# Designing a nanobody against a Mos1 transposase HTH domain

An arginine on one of the target's helices stands out at this site: it pairs with acidic side chains of the nanobody while aromatic rings lie against it. The target is the Mos1 transposase HTH domain-containing protein of Trichuris suis, possibly just one domain of it. All structures and binding effects described here are computed predictions, not experimental findings.

Target sequence: MENRVDVRFQQRAVIKFLFHEGVSSDEIHRRLLEVYKDDALSYPRVKFWIAEFRRGRESICDEPRSGRPIEAASNENVAAMNKMVLENRRIAIAEIMARTKLSCGTVESILRDHLRL

Starting nanobody: QVQLQESGGGLVQAGGSLRLSCAASGSTISYYTIGWYRQAPGKEREFVAGITYNGNTDYADSVKGRFTISRDNAKNTVYLQMNSLKPEDTAVYYCAVDADVLMGYIFREGEFYDYWGQGTQVTVSS

This is the structural model for those sequences.
């Protein structure tokens, strides 16, 4: 997986943290530009995530509702993820999503409900 | 750092078909949501279709059932198959990338797309 994918995806967590510290939208974006340079999320995207966290979103997953049933936790997906996690306990959600093509919500659900993580 | 090049536009009679291609370079698009937009003379740019990194699609009501968006990550390319074309489909067509990677949602607002192609003209004659 490209390092740029991890760098871009992790910015959601950075935005969440800084938002809860009370940092303004403008300053959050300025800090992202300073650290992430060309990989920084755009200002409209930063505002989008801040609005979601302000509304009480607890997850960095993309959808307004997690747990879409179409790609529900199949035995094959659970087994594949279990193998990835056993091989690398620090595996990032973005890496799992990229390798499995599962949605963020499905990956979280499997980690929480099936792998007790 | 993603560069986009549209192709496949041209002149076609009403009822005809065209397939547009959006070839990307500079980075793989396999982790991005891709949108197609169009702009007719004197009109605002409008959303046409989008596809997420994991294959979910959305279409403007005006093209639903006639247009199909697809992606070929091995070729780093997104396609727009346009069937049953109407004169109202005449426009410059642009592809665009939402660089918030692994986004499973398609935003219709153009402000959420970071990289844009140069556009390809589609002209549908009566």
């Amino acid at each position: 997986m490209e390092n740029r994918v991890d760098v871009r995806f992790q910015q959601r967590a950075v935005i969440k943290f800084l938002f809860h510290e009370g940092v303004s939208s403008d300053e959050i974006h300025r800090r992202l530009l300073e650290v992430y340079k060309d990989d920084a999320l755009s200002y409209p995207r930063v505002k989008f995530w801040i609005a979601e966290f302000r509304r009480g979103r607890e997850s960095i997953c993309d959808e307004p509702r997690s747990g879409r049933p179409i790609e529900a936790a199949s035995n094959e997906n659970v087994a594949a993820m279990n193998k990835m996690v056993l091989e690398n306990r620090r595996i990032a959600i973005a890496e799992i999503m990229a390798r499995t093509k599962l949605s963020c919500g499905t990956v979280e659900s499997i980690l929480r409900d099936h792998l007790r993580l | 750092q993603v560069q986009l090049q549209e192709s496949g536009g041209g002149l076609v009679q009403a009822g005809g078909s065209l397939r547009l291609s959006c070839a990307a370079s500079g980075s793989t698009i396999s982790y991005y949501t891709i949108g197609w937009y169009r702009q007719a003379p004197g009109k605002e740019r409008e959303f046409v279709a989008g596809i997420t990194y994991n294959g979910n699609t959305d279409y403007a009501d005006s093209v639903k059932g006639r247009f199909t968006i697809s992606r070929d990550n091995a070729k780093n390319t997104v396609y727009l198959q346009m069937n049953s074309l109407k004169p109202e489909d005449t426009a410059v067509y642009y592809c665009a990338v939402d660089a918030d990677v692994l986004m499973g949602y398609i935003f219709r607002e153009g402000e959420f797309y970071d990289y844009w192609g140069q556009g390809t003209q589609v002209t549908v004659s009566s």

Numbering runs sequentially along each chain and follows no antibody scheme. The arginine is target R45, paired with D98 and D100 of the binder's CDR3. In the same loop, binder V101 and L102 meet nonpolar surface around target V5 and F9. CDR1 and CDR2 reach target A98, K101 and L102. Every swap is in the binder, and each variant is built on and compared with the template, the best design so far.

## Y53->R

Y53->R gives a large predicted loss. The CDR2 tyrosine hydrogen-bonds to the backbone of target L102, whereas the arginine variant cannot be placed reliably on the target. A flexible, positive side chain may be a poor substitute for a ring so near target K101.

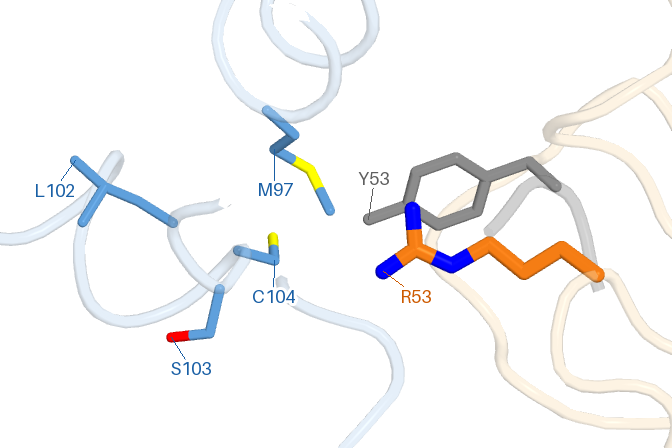
Y53->R near target M97, L102 and S103, with the old side chain gray, the new one orange and target residues blue. Each close-up shows one of several predicted models, with close polar atoms joined by dashes; only those that persist from model to model count as bonds in the text.

## L102->K

L102->K comes out far behind in the prediction. The CDR3 leucine rests against target V5, F9, A94 and M97, and with lysine the binding mode becomes uncertain. These nonpolar neighbors probably cannot compensate a charge for the water it must shed.

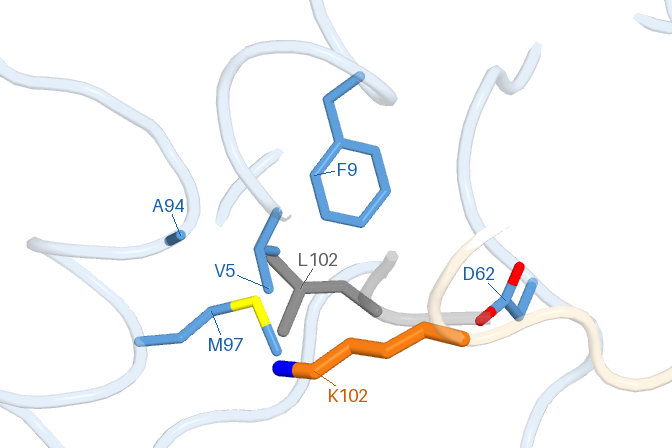
L102->K with target V5, F9, A94 and M97.

## L102->H

L102->H is a poorer predicted binder, though the drop is smaller than with lysine. Again, no dependable arrangement replaces the leucine's contacts with target V5, F9, A94 and M97. Histidine offers a ring, but its polar nitrogens likely suit this greasy patch badly.

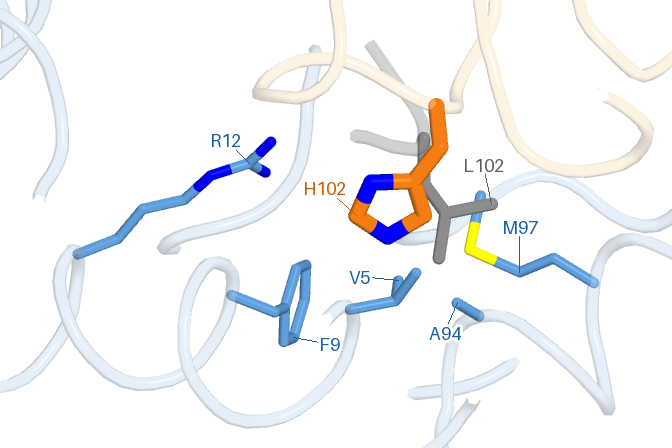
L102->H with target V5, F9, A94 and M97.

## Y105->K

Y105->K yields a predicted gain and enters the template. The CDR3 tyrosine only grazes target D62, while the lysine hydrogen-bonds to it through its own backbone. That bond does not require a lysine side chain, so it is an incomplete explanation. Positive charge near target D62 and E63 may help, although no salt bridge appears.

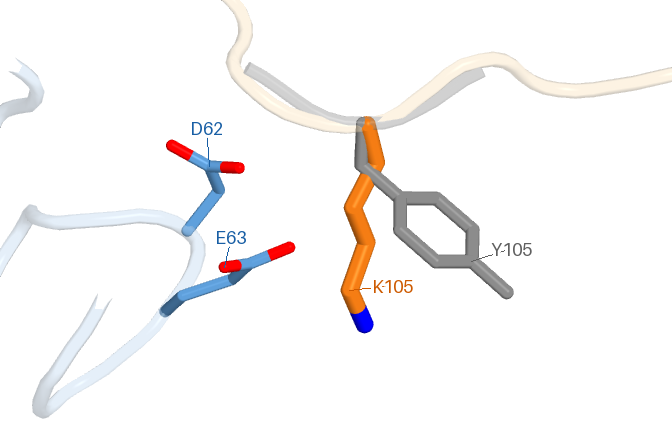
Y105->K beside target D62 and E63.

## A99->Q + K105->Y + F107->H

A99->Q + K105->Y + F107->H is computed to be strongly unfavorable. Within CDR3, Q99 keeps the backbone bond to target R8 and adds a hydrogen bond to target S42. The restored Y105 retains the backbone bond to target D62. H107 stays against target F48 but trades the phenylalanine's packing on target R45 for a hydrogen bond. Extra hydrogen bonds evidently do not guarantee a better result, and the blame cannot be assigned to one swap.

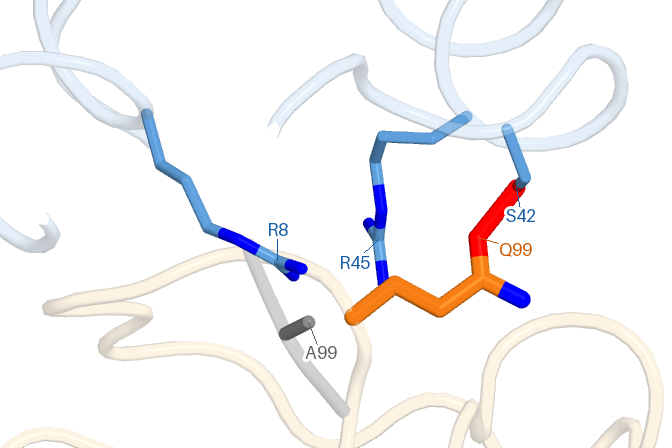
A99->Q with target R8, S42 and R45.

## T28->N

T28->N comes out ahead in the prediction and is carried forward. Both side chains only brush target E2 from CDR1, and binder A99 loses its backbone bond to target R8. The contacts do not explain the gain.

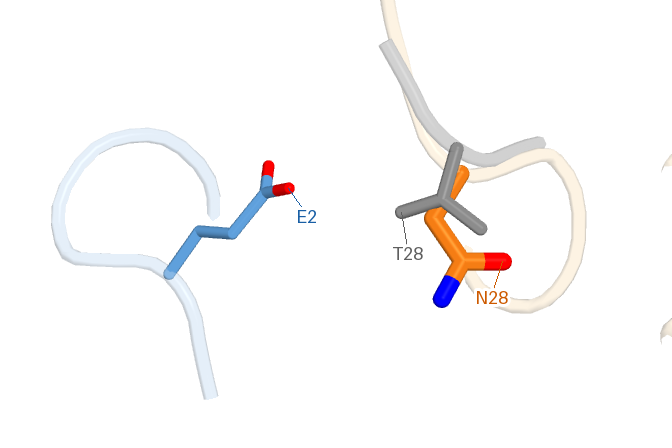
T28->N beside target E2.

## Y32->R + N54->T + D100->N

Y32->R + N54->T + D100->N produces a large predicted loss, with no trustworthy model of the complex. In the template, Y32 of CDR1 hydrogen-bonds to target R8, and N54 of CDR2 lies against target K101 and bonds to its backbone. Binder D100 forms salt bridges with target R12 and R45, touches L41 and hydrogen-bonds to W49. Removing a negative charge and adding a positive one beside these arginines is a plausible cause, but no swap is tested alone.

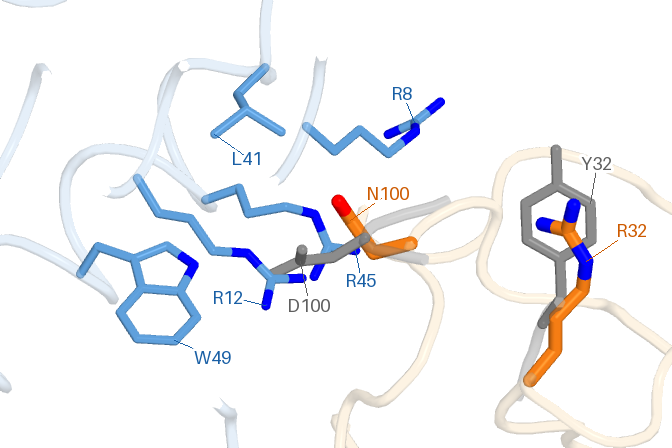
D100->N and Y32->R with target R8, R12, R45 and W49.

## Y53->W

Y53->W is about level by the computed score, so tyrosine stays. Tryptophan keeps the packing on target M97 and K101 and lies against target L102 instead of bonding to its backbone. Binder N54 loses its hold on target K101, and binder L102 leaves target A98. Set beside the arginine result, this suggests that an aromatic surface matters more here than the hydroxyl.

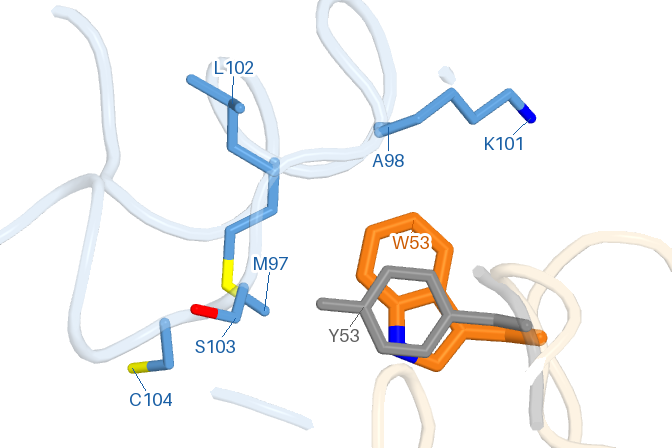
Y53->W with target M97, K101 and L102.

## V101->P

V101->P is a much poorer predicted binder. The CDR3 valine contacts target V5, R8 and F9 and makes a backbone bond to R12. Proline keeps that bond and gains one to target R8, but loses V5 and F9 as the nanobody shifts. Binder Y53 now meets target D62 and binder D100 pairs with target R8, while binder Y31 leaves target M1 and A98. In this sequence, proline's rigid backbone may steer the loop away from the nonpolar surface.

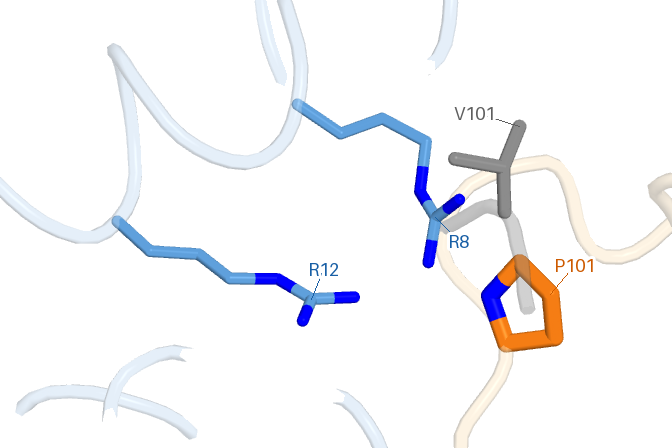
V101->P with target R8 and R12, the old binder laid onto the new pose.

## Y31->E

Y31->E is far inferior by the computed score. The CDR1 tyrosine spans target M1, V5 and A98, but glutamate retains only V5. The nanobody moves, giving binder M103 new contacts at target F48 and D62 while binder Y53 lets go of target K101 and L102. A carboxylate probably makes a poor cover for this nonpolar surface.

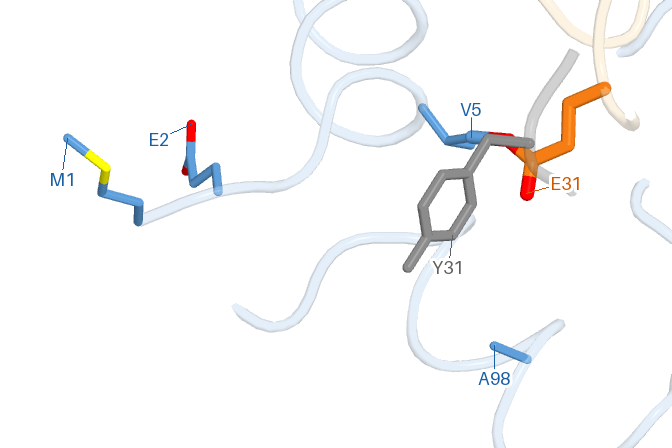
Y31->E with target M1, V5 and A98.

## Y31->K + D98->Q + L102->Y

Y31->K + D98->Q + L102->Y comes out far behind in the prediction, and its placement is unresolved. The swaps remove the ring covering target M1, V5 and A98, take away an acidic partner of target R45, and introduce a hydroxyl where leucine meets target F9, A94, M97 and A98. Any of these could be costly, and their effects cannot be separated.

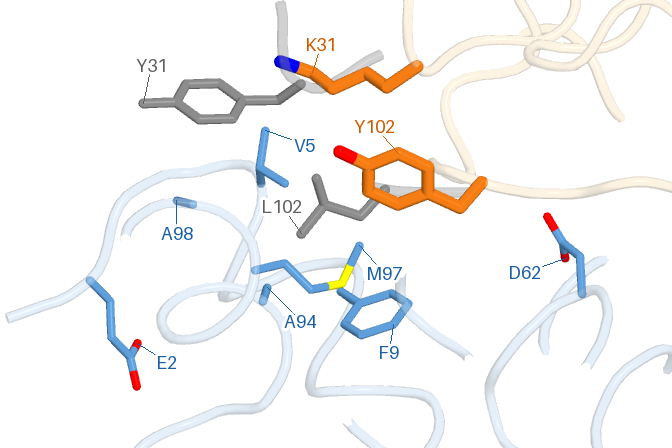
L102->Y and Y31->K with target V5, F9, M97 and A98.

## Y31->Q

Y31->Q is computed to be highly unfavorable. Glutamine gives up the tyrosine's contacts with target M1 and A98 and merely skims V5 and A94. The nanobody shifts, CDR2 loses its bonds to target K101 and L102, and binder D114 and Y115 engage target R8 and R4, respectively. Because a neutral side chain also fares badly, loss of the broad ring seems a better explanation than charge alone.

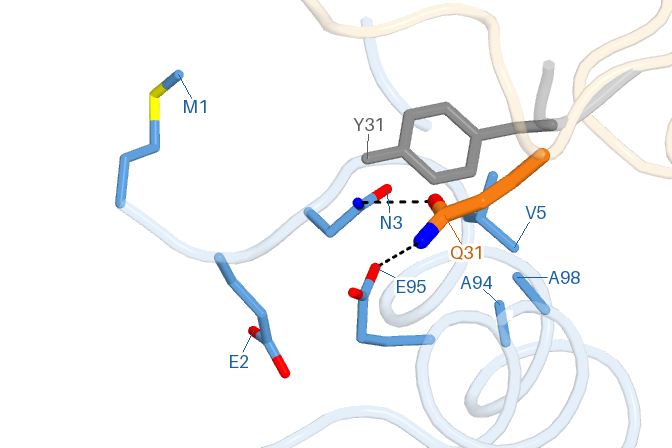
Y31->Q with target M1, V5, A94 and A98.

## Y53->F + V101->P + L102->F

Y53->F + V101->P + L102->F is a better predicted binder and becomes the template. Binder F102 covers target M1 and V5 in addition to the leucine's F9, A94, M97 and A98. Binder P101 now preserves the valine's contacts, including target V5 and F9. F53 keeps only its packing on target K101, and binder N28 gains a backbone bond to target E2.

Proline alone gives a large predicted loss, so its effect depends on its companions. The larger nonpolar ring next door may hold the loop in place, but no variant isolates that contribution.

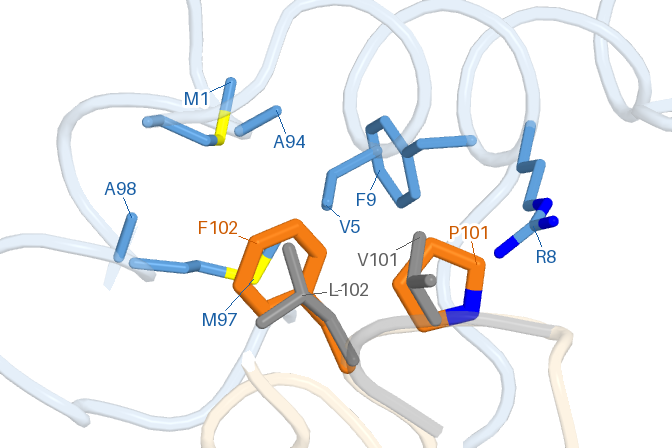
L102->F and V101->P with target M1, V5, R8, F9 and M97.

## F112->L

F112->L leaves the prediction essentially unchanged and is not adopted. At this CDR3 position, leucine keeps the contacts with target P44 and R45 and gives up F48. A smaller hydrophobic side chain appears sufficient.

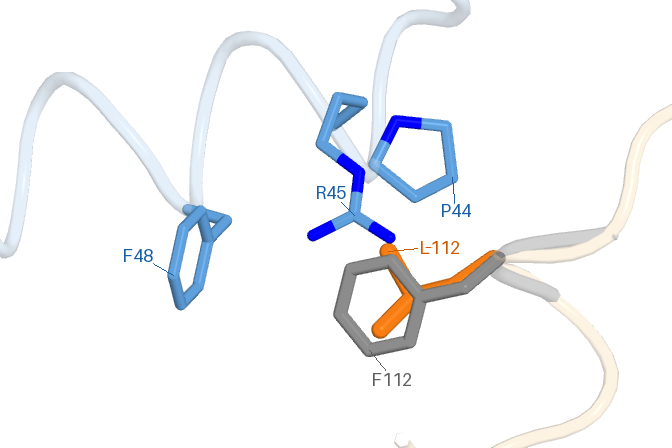
F112->L with target P44, R45 and F48.

## F102->K

F102->K brings a large predicted loss. Lysine abandons the whole patch that phenylalanine covers and makes only glancing contact with target R12 and D62. Binder Y31, F53 and K105 also lose contacts. As with the earlier lysine, the patch seems to reject charge, and neighboring interactions suffer with it.

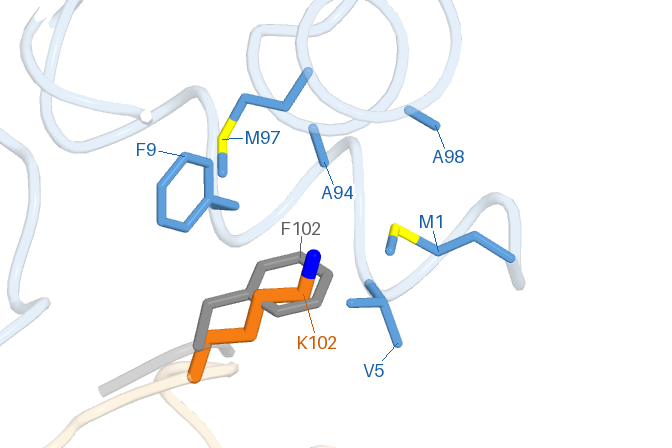
F102->K with target M1, V5, F9, A94, M97 and A98.

## M103->F

M103->F is much inferior by the computed score. The CDR3 methionine fits against target F48, W49 and D62, while the phenylalanine variant has no convincing docked arrangement. Both are hydrophobic, so shape is the likelier issue: a flexible chain may settle where a rigid ring cannot.

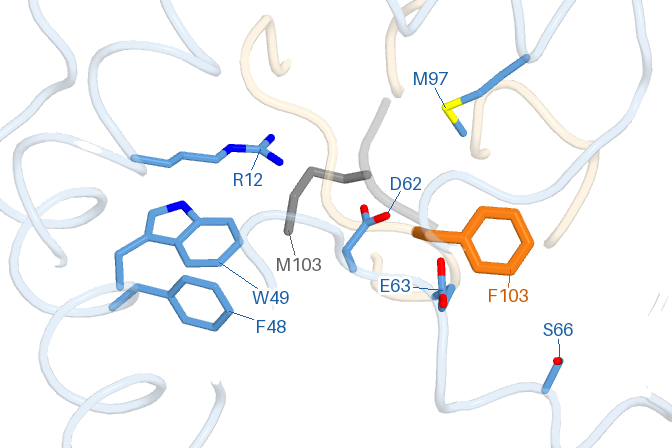
M103->F with target F48, W49 and D62.

## G104->Q

G104->Q is computed to be favorable and joins the template. Glutamine keeps the glycine's backbone bond to target D62 and extends from CDR3 to lie against target E63 and S103. Binder K105 gains contact with target F48, and binder N54 regains its bond to the backbone of target K101. The new side chain plausibly fills unused space between polar neighbors.

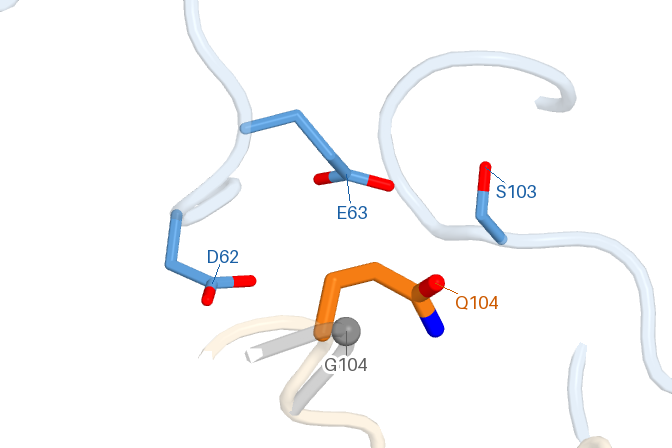
G104->Q with target D62, E63 and S103.

## N28->R

N28->R is a far poorer predicted binder. The CDR1 asparagine makes a backbone bond to target E2, whereas arginine forms no lasting contact with the target. The opposite charge produces no salt bridge, and the contacts leave the size of the loss unexplained.

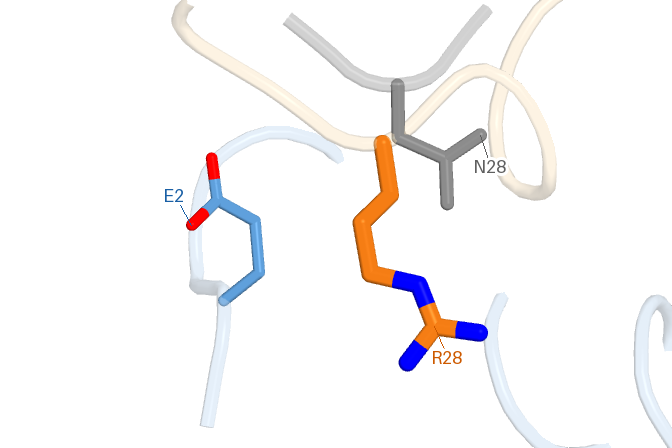
N28->R beside target E2.

## The resulting design

The best design is the G104->Q variant, which carries T28->N + Y53->F + V101->P + L102->F + G104->Q + Y105->K. It comes out far ahead of the start in the prediction, with a confidently modelled interface.

Final nanobody: QVQLQESGGGLVQAGGSLRLSCAASGSNISYYTIGWYRQAPGKEREFVAGITFNGNTDYADSVKGRFTISRDNAKNTVYLQMNSLKPEDTAVYYCAVDADPFMQKIFREGEFYDYWGQGTQVTVSS

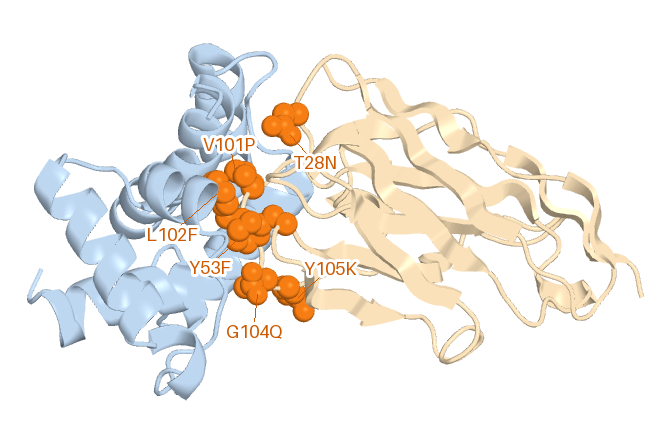
The final complex, with the target pale blue, the binder pale orange and side chains that differ from the start as orange spheres.

## What the target wants

The predictions favor broad, uncharged cover for target M1, V5, F9, A94, M97 and A98, supplied by binder Y31 and F102. They disfavor glutamate or glutamine at binder position 31, and lysine or histidine at 102. Binder position 53 suits an aromatic ring rather than arginine. Proline at binder position 101 is favored only in company with F53 and F102.

Target R12 and R45 are met by acidic binder residues, D100 reaching both and D98 reaching R45, though their importance is inferred from contacts and combined swaps. Around target P44, R45, F48 and W49, the models favor hydrophobic side chains, with binder F107 retained, methionine rather than phenylalanine at 103, and either phenylalanine or leucine at 112.

Near target D62 and E63, the predictions favor binder Q104 and K105 with their backbone bonds intact. Near target E2, they favor asparagine at binder position 28 over threonine or arginine. Throughout, they discourage giving up nonpolar coverage in exchange for new polar contacts.